Mutating an antibody against a Kribbella Knr4/Smi1-like protein

Our target was a Knr4/Smi1-like domain-containing protein from Kribbella, possibly just one domain of it: MERSVEESWNLITGWLEQHLPAAHQALEPPASPAAVEAVREAVGRPLPPDLLAWLNLSDGIKQATVFGNLLPPFYSPLACEHMLSRYRMMRHVYADMPAEDADKPAGSYSFVWLDSFVPLAASGTDVDLFVDLRDGDLHGCIDELDATEGSSGPLWPSTAVMLSQVADAFVLGKPIEQVYRSGDTDEYLPCVEDGRLSWQPPADRCL

The starting binder was an antibody Fv, with a heavy and a light variable domain: VH: DVQLQESGPSLVKPSQTLSLTCSVTGDFISMFSLSWIRKFPGNRLEYMGYVKRRGSPHYNPSLKSRISITRDTSKNQYYLDLNSVTTEDTATYYCANPGSGYWGQGTLVTVSA VL: DIVLTQSPATLSVTPGNSVSLSCRASQSVDKFLHWYQQKSHESPRLLIKFAEYLQSGIPSRFSGSGSGTDFTLSINSVETEDFGMYFCQQRFGEPLTFGGGTKLEIK

Modelled complex:
Amino acid sequence: MERSVEESWNLITGWLEQHLPAAHQALEPPASPAAVEAVREAVGRPLPPDLLAWLNLSDGIKQATVFGNLLPPFYSPLACEHMLSRYRMMRHVYADMPAEDADKPAGSYSFVWLDSFVPLAASGTDVDLFVDLRDGDLHGCIDELDATEGSSGPLWPSTAVMLSQVADAFVLGKPIEQVYRSGDTDEYLPCVEDGRLSWQPPADRCL
Amino acid sequence: DVQLQESGPSLVKPSQTLSLTCSVTGDFISMFSLSWIRKFPGNRLEYMGYVKRRGSPHYNPSLKSRISITRDTSKNQYYLDLNSVTTEDTATYYCANPGSGYWGQGTLVTVSA
Amino acid sequence: DIVLTQSPATLSVTPGNSVSLSCRASQSVDKFLHWYQQKSHESPRLLIKFAEYLQSGIPSRFSGSGSGTDFTLSINSVETEDFGMYFCQQRFGEPLTFGGGTKLEIK
Repeated sequence: MERSVEESWNLITGWLEQHLPAAHQALEPPASPAAVEAVREAVGRPLPPDLLAWLNLSDGIKQATVFGNLLPPFYSPLACEHMLSRYRMMRHVYADMPAEDADKPAGSYSFVWLDSFVPLAASGTDVDLFVDLRDGDLHGCIDELDATEGSSGPLWPSTAVMLSQVADAFVLGKPIEQVYRSGDTDEYLPCVEDGRLSWQPPADRCL
Repeated sequence: DVQLQESGPSLVKPSQTLSLTCSVTGDFISMFSLSWIRKFPGNRLEYMGYVKRRGSPHYNPSLKSRISITRDTSKNQYYLDLNSVTTEDTATYYCANPGSGYWGQGTLVTVSA
Repeated sequence: DIVLTQSPATLSVTPGNSVSLSCRASQSVDKFLHWYQQKSHESPRLLIKFAEYLQSGIPSRFSGSGSGTDFTLSINSVETEDFGMYFCQQRFGEPLTFGGGTKLEIK
């Protein structure tokens, strides 16, 4: 693990204060203990310590029209109330499908939104990020689920690594590389367009 | 926001190839898939196929022998080629990510001699 | 292919009244059904995802229900801007398919 969640978040918020002050002002306060507990109770599993650490620093992004997208390529972290409503929706949508991959290790393919998937971020597309709470070496990894194709990751081994990479991209200009189960790759650097945060390939960056 | 815009000829002769371009502006570089959908006279919609940022395209089997969907990520463009067209291919053609609610304005293509 | 049959083909209604539009699938699509509105000279507009989840910016007078093969789009107290075509689309099986549409028109 490269940095703690708190260390990464301090770098991220410091960069935002300098380069995107409107986004910095739009950051949410810590999630309430009641909001965090509601998500945990619905999922029925302990939430990973690094996710909890992040929620104790900031409760997602509620003003995406001001902020833009904190996570590549166009994901905006969900506040706990939206994690909860998204979890209930996904479990309802997938209720009648066989959970064939429920017993496979975290990071394995799944077409179905399993009860072990905690919503993390939304995109405005048919793809959402989730934290995979299945057992195994990649317990707590970050993956994405496409409603048509299923999961394509894992994209990051943990929330802490994901945030450390965002911090590196901001502070050091180091591209975030996404490597998919297929073996395909993408790279991203942050971009500021009309005062909002976005992510672009290195060749198309606007910073 | 993402904006999609179809471009290409409005008139194509039978037996030729219909070629359209979808140009993407805004945050689309990250869009997970791009679909081609056409609307025939009489309001019938047909899902023609789609392609993701990565991987092979998926085609409607009814068009499989005639259709090609490709992309150029450096230009943020997606392409539709439909070979051996007939007057029955006259339709308004849309590029879209319909599950996300992003649709182009559509372009009417007429196939006639 | 999964065939979606929409009924009625045309529905005439006086503004202020409520209506229901039907979409029936030839085989189960679970909850993987979306509803679109298309007004004259416009692109389709996504109203509802996954049978019942109203999209941001869509008025609350729209609602959806159903699972499996039988789906309903309801409009409570139809307004004049609601007239146009309504399509259902399934995203459960390839190829993805649309219903034939229901035209909602002023009575």

Numbering runs sequentially along each chain. Every structure and binding effect here was predicted by computation, and none was measured. Binder residues are marked heavy or light; the rest belong to the target.

The site had two parts. Against a helical patch bearing Met89, His92, Val93 and Tyr94, with Met97 just beyond, the antibody set light Phe32, Phe50 and Tyr53. Across an acidic stretch of strands and loops, including Asp126, Glu144, Asp146 and Asp186, it spread heavy Lys52, Arg53 and Arg54 and light Lys49 and Arg91. The starting antibody served as the working design until something outdid it.

With light Glu52Asp, predicted affinity fell. The shorter acid still hydrogen-bonded to His92. Elsewhere, heavy Arg54 lost its salt bridge to Asp186, while heavy Asp27 moved clear of the like-charged Glu193. The shortening may have shifted the antibody slightly, but the local contact did not explain the loss.

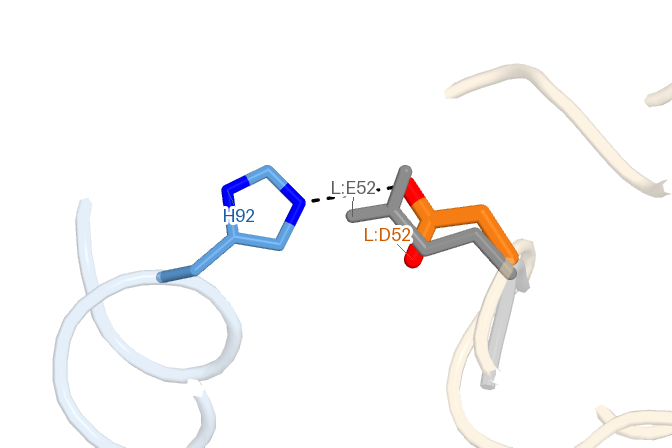
Light Glu52Asp beside His92, with the old side chain gray, the new one orange and the target blue. These views use one predicted model apiece and draw its polar contacts as dashes; the text follows the consensus of the predictions, so the two can differ.

Light Tyr53Phe left predicted affinity about the same, and we kept the tyrosine. Both rings lay against Met89, His92 and Val93, suggesting that the hydroxyl added little. New contacts from heavy Ile29 to Phe74 and from light Glu52 to His92 brought no net gain.

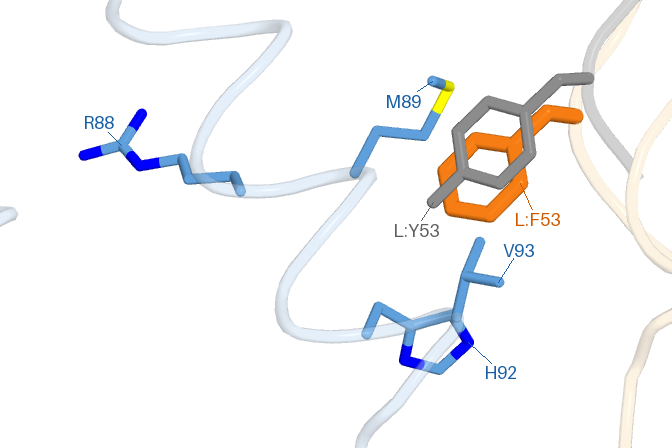
Light Tyr53Phe with Arg88, Met89, His92 and Val93.

Heavy Arg53Glu was far less likely to bind, by the model. The arginine had made a salt bridge to Asp186 and a hydrogen bond to Tyr188; the mutant could not be placed reliably at all. Reversing the charge on so acidic a surface probably turned attraction into repulsion.

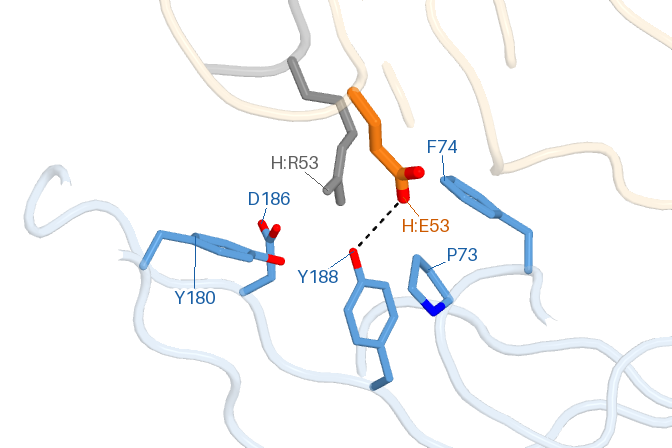
Heavy Arg53Glu with Phe74, Tyr180, Asp186 and Tyr188.

Light Tyr53His was a much poorer predicted binder, with no dependable arrangement on the target. Histidine is aromatic too, but smaller and more polar, and presumably could not cover Met89, His92 and Val93 as tyrosine and phenylalanine had.

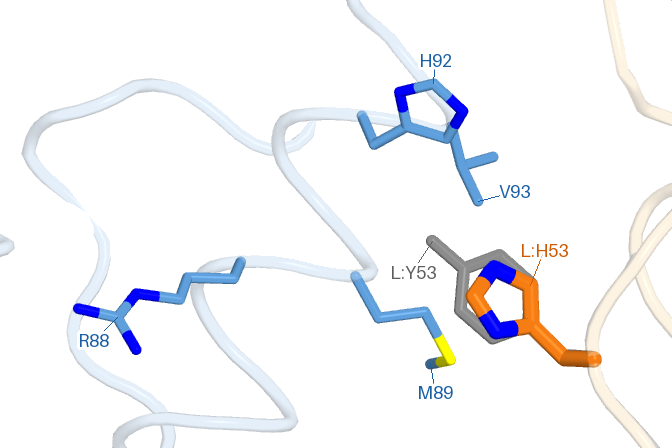
Light Tyr53His with Arg88, Met89, His92 and Val93.

For light Tyr53Gly, predicted affinity dropped sharply. With no side chain left to meet the helix, the complex became uncertain. Together, the mutations here suggested a need for a large, mostly nonpolar ring.

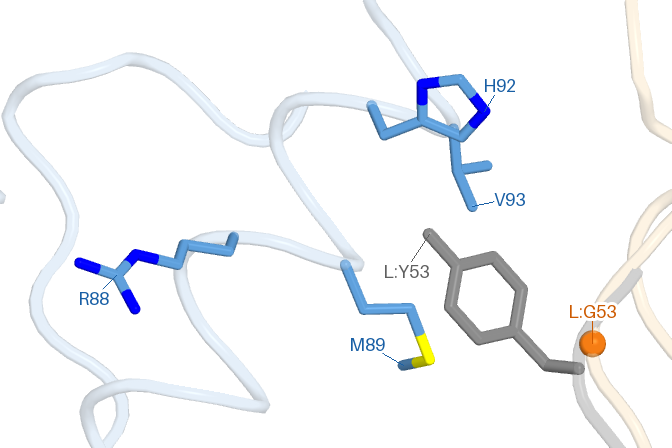
Light Tyr53Gly with Arg88, Met89, His92 and Val93.

Heavy Ser100Phe made binding far less likely in the model. The small serine in the third heavy loop had rested against Thr125. A phenyl ring may simply not have fitted, though the prediction was too unsettled to show a clash.

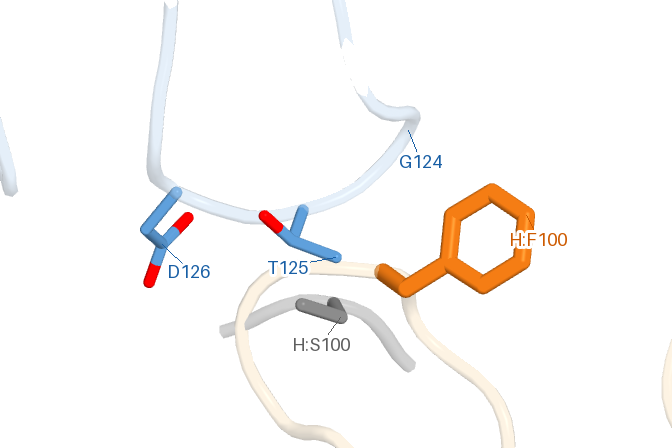
Heavy Ser100Phe with Gly124, Thr125 and Asp126.

Heavy Ile29Phe gave a poorer predicted binder. The isoleucine, in the first heavy loop, had no consistent contact with the target, whereas the phenylalanine reached Gln200. An added contact was therefore no guarantee of improvement; perhaps the bulkier ring disturbed its own loop.

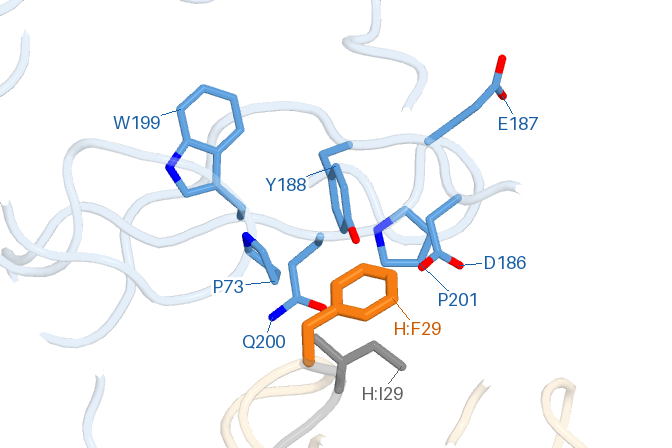
Heavy Ile29Phe with Pro73, Tyr188, Trp199 and Gln200.

With light Lys31Arg, predicted affinity rose. The lysine had simply leaned on His92 and Val93. Arginine kept that packing, hydrogen-bonded to His92, including its backbone, and formed a salt bridge with Asp96. The charge was unchanged, so the gain probably came from the longer reach and extra hydrogen-bond donors of the guanidinium group. This became the working design.

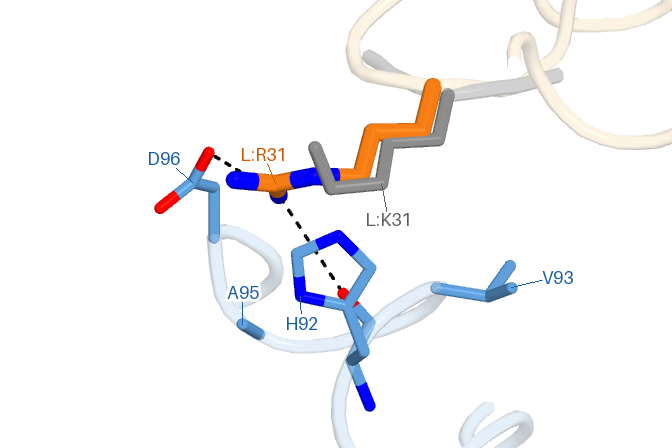
Light Lys31Arg with His92, Val93, Ala95 and Asp96.

Heavy Ser30Asp lowered predicted affinity. In the working design the serine had no stable contact, and the aspartate only grazed Phe74, although heavy Arg54 gained a hydrogen bond to Tyr180. An unpaired negative charge near a nonpolar ring, on an already acidic surface, was a plausible cost.

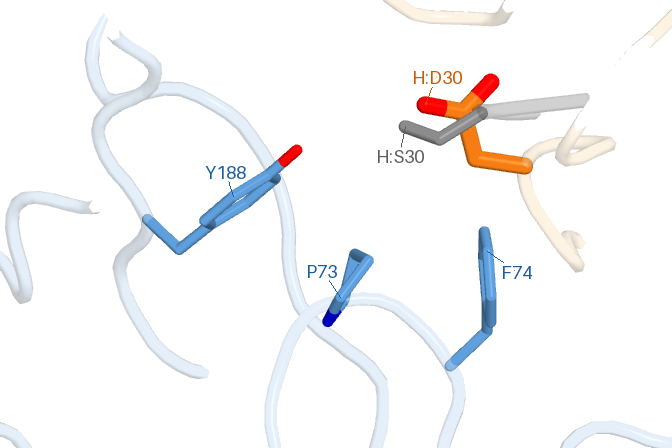
Heavy Ser30Asp with Pro73, Phe74 and Tyr188.

Heavy Gly99Ile was about as good a predicted binder as the working design, and was not kept. Glycine had only skimmed Asp126, while isoleucine pressed against it. Heavy Arg54 again found Tyr180, but light Lys49 lost its salt bridge to Asp126, so gains and losses may have cancelled.

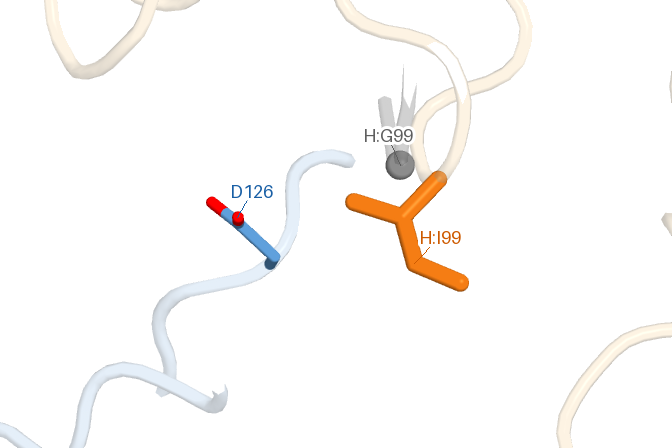
Heavy Gly99Ile beside Asp126.

The design with heavy Phe28Asn + heavy Phe32Gly + light Arg31Tyr was a far poorer predicted binder. Light Tyr31 still met His92 and Val93, but without the arginine's hydrogen bonds or its bridge to Asp96. Heavy position 32 lost its packing against Val127 and merely brushed Phe74, while heavy position 28 traded a faint contact with Phe74 for one with Gln200. Losing the arginine and losing the rings could each have hurt, and we could not divide the blame.

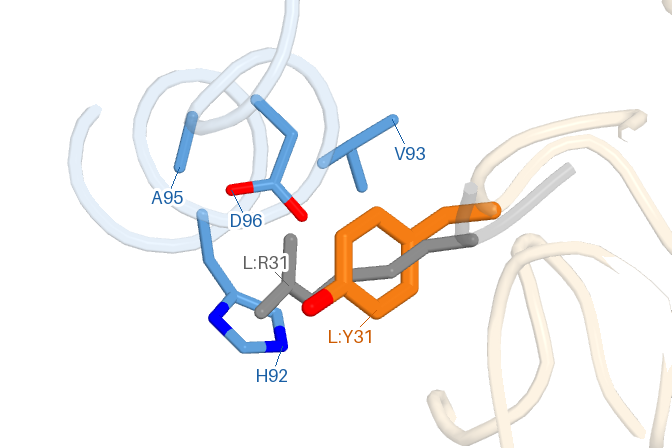
Light Arg31Tyr with His92, Val93, Ala95 and Asp96.

Predicted affinity held roughly steady with heavy Gly99Thr, so the glycine stayed. Threonine hydrogen-bonded to Asp126, a chemically sensible pairing, yet did no better than isoleucine. The position seemed to have room for a side chain without rewarding either kind of contact.

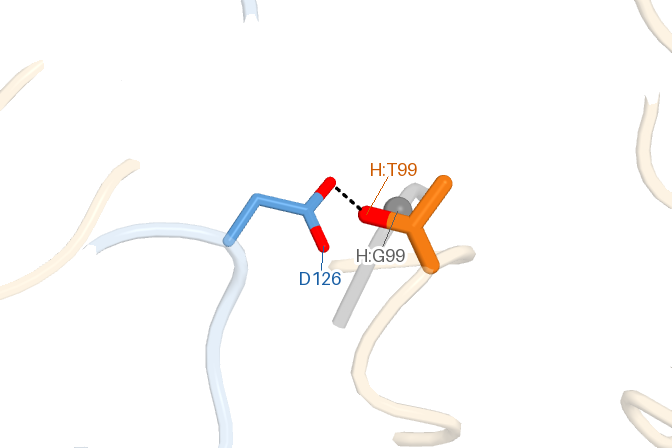
Heavy Gly99Thr beside Asp126.

Heavy Ile29Val + light Phe32Pro + light Arg91Ser was much less likely to bind, by the model, which found no convincing placement for it. Light Phe32 had nestled against Val93, Tyr94 and Met97, and light Arg91 had bridged to Asp126 and hydrogen-bonded to Thr148. Heavy Ile29 had no regular partner. That made the light-chain mutations the likelier culprits, though neither was tested alone.

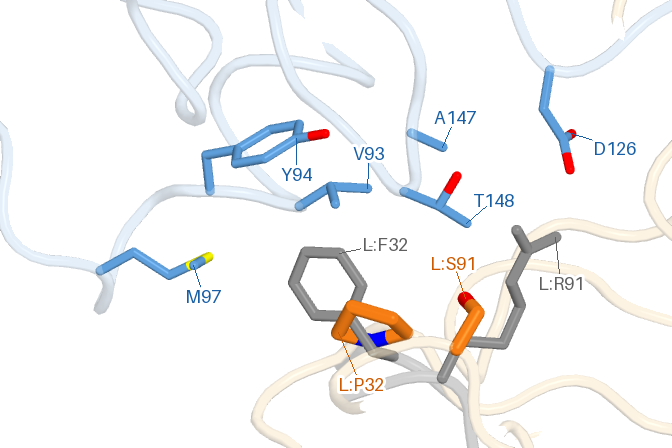
Light Phe32Pro + Arg91Ser with Val93, Tyr94, Met97, Asp126 and Thr148.

Predicted affinity fell steeply for heavy Tyr102Asp + light Phe32Tyr + light Tyr53Phe, and the binding geometry was left in doubt. Light Tyr53Phe had been harmless alone, which pointed toward the other two. A hydroxyl on light residue 32 may have sat badly among Val93, Tyr94 and Met97. Alternatively, heavy Tyr102, though it made no lasting target contact, may have supported its loop.

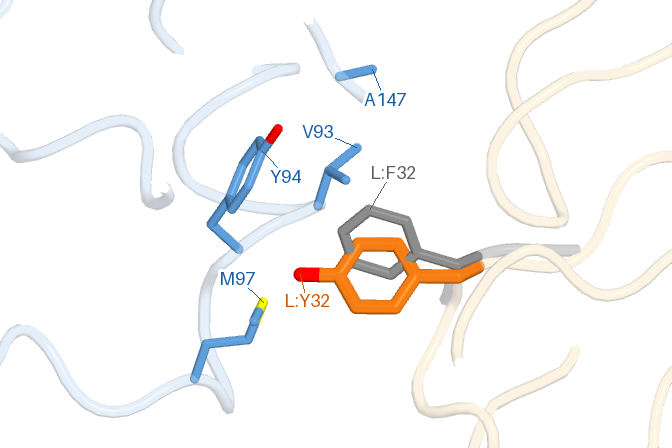
Light Phe32Tyr, laid onto the earlier design's pose, with Val93, Tyr94, Met97 and Ala147.

Light Phe50Met also gave a much poorer predicted binder. The ring had sat on Val93, and without it the model could not settle on a complex. Methionine is hydrophobic but flexible, so a flat, rigid shape seemed to matter here.

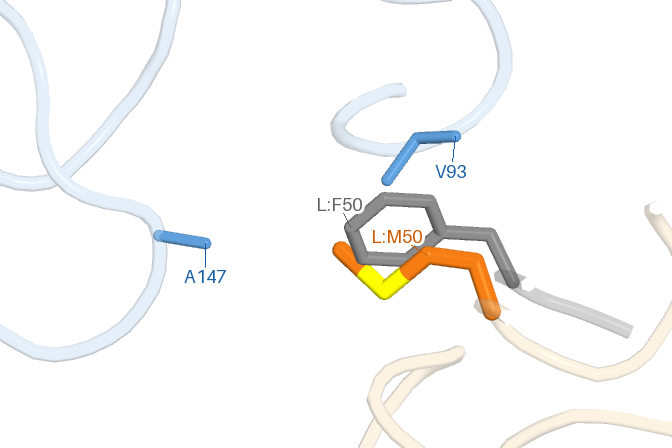
Light Phe50Met with Val93 and Ala147.

Light Asp30Ala raised predicted affinity. The aspartate had hovered at the edge of Asp96 and Met97. Alanine settled against Met97, as did light Phe92, and heavy Arg54 hydrogen-bonded to Tyr180. That bond had also appeared in designs that did not improve, so a likelier explanation was the removal of an acid beside Asp96, with closer nonpolar packing. We carried this forward as the working design.

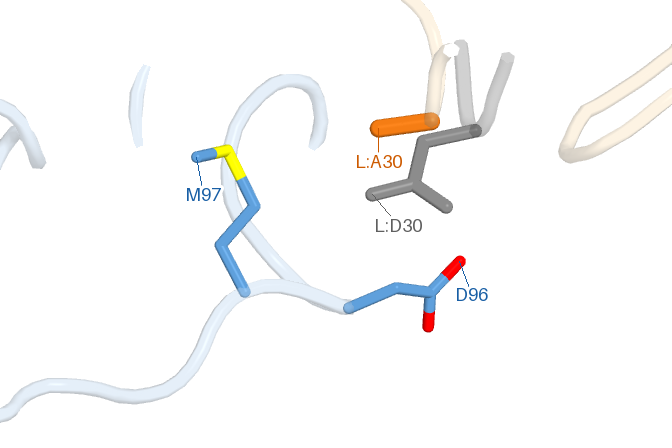
Light Asp30Ala with Asp96 and Met97.

Heavy Lys52Ser + heavy Gly99Tyr + light Glu94Lys was a better predicted binder, and became the working design. Heavy Ser52 gave up the lysine's salt bridges to Asp146 and Glu149, keeping only a light touch on Glu149. Heavy Tyr99 just reached Asp126 and Thr148, and light Lys94, like the glutamate before it, grazed Thr148. Elsewhere, heavy Met31 gained contact with Tyr188, and heavy Arg53 with Val127. The mutated residues' own contacts did not explain the gain. The new lysine may have suited the acidic surface, or the serine may have let its neighbours resettle, but no mutation could be credited alone.

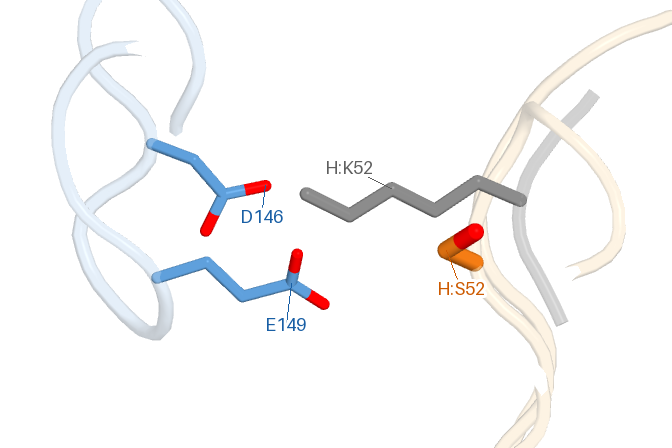
Heavy Lys52Ser with Asp146 and Glu149.

That design was the best overall, a far better predicted binder than the start, with a confidently modelled interface. It carried heavy Lys52Ser + Gly99Tyr and light Asp30Ala + Lys31Arg + Glu94Lys.

Its sequence was: VH: DVQLQESGPSLVKPSQTLSLTCSVTGDFISMFSLSWIRKFPGNRLEYMGYVSRRGSPHYNPSLKSRISITRDTSKNQYYLDLNSVTTEDTATYYCANPYSGYWGQGTLVTVSA VL: DIVLTQSPATLSVTPGNSVSLSCRASQSVARFLHWYQQKSHESPRLLIKFAEYLQSGIPSRFSGSGSGTDFTLSINSVETEDFGMYFCQQRFGKPLTFGGGTKLEIK

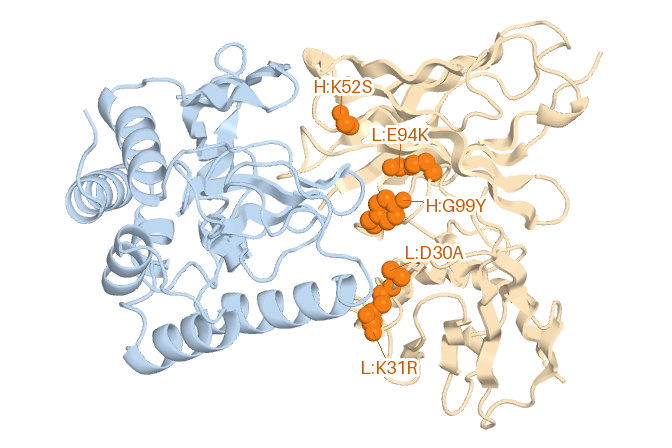
The whole final complex, with the target pale blue, the binder pale orange and the side chains that differ from the start as orange spheres.

So what did this target want? On the helical patch around Val93, the predictions favored large, nonpolar rings: phenylalanine at light 50, tyrosine or phenylalanine at light 53 and, on less direct evidence, phenylalanine at light 32. At the patch's edge they favored arginine at light 31, reaching His92 and Asp96, and a small, uncharged residue at light 30 against Met97. Glutamate suited light 52 better than aspartate.

On the acidic surface, they favored well-placed positive charge. In the final model, heavy Arg53 had switched partners to Glu144 and Asp146, heavy Arg54 paired with Glu144 and Asp186, and light Lys49 and Arg91 held Asp126. Of these, only heavy Arg53 was mutated alone. Not every salt bridge was needed, since heavy Lys52 was dropped in a design that improved, and heavy 99 tolerated varied side chains.

The predictions argued against acids at heavy 30, heavy 53 and light 30, against bulky rings at heavy 29 and 100, and against anything smaller, more polar or more flexible in place of the light-chain rings facing Val93.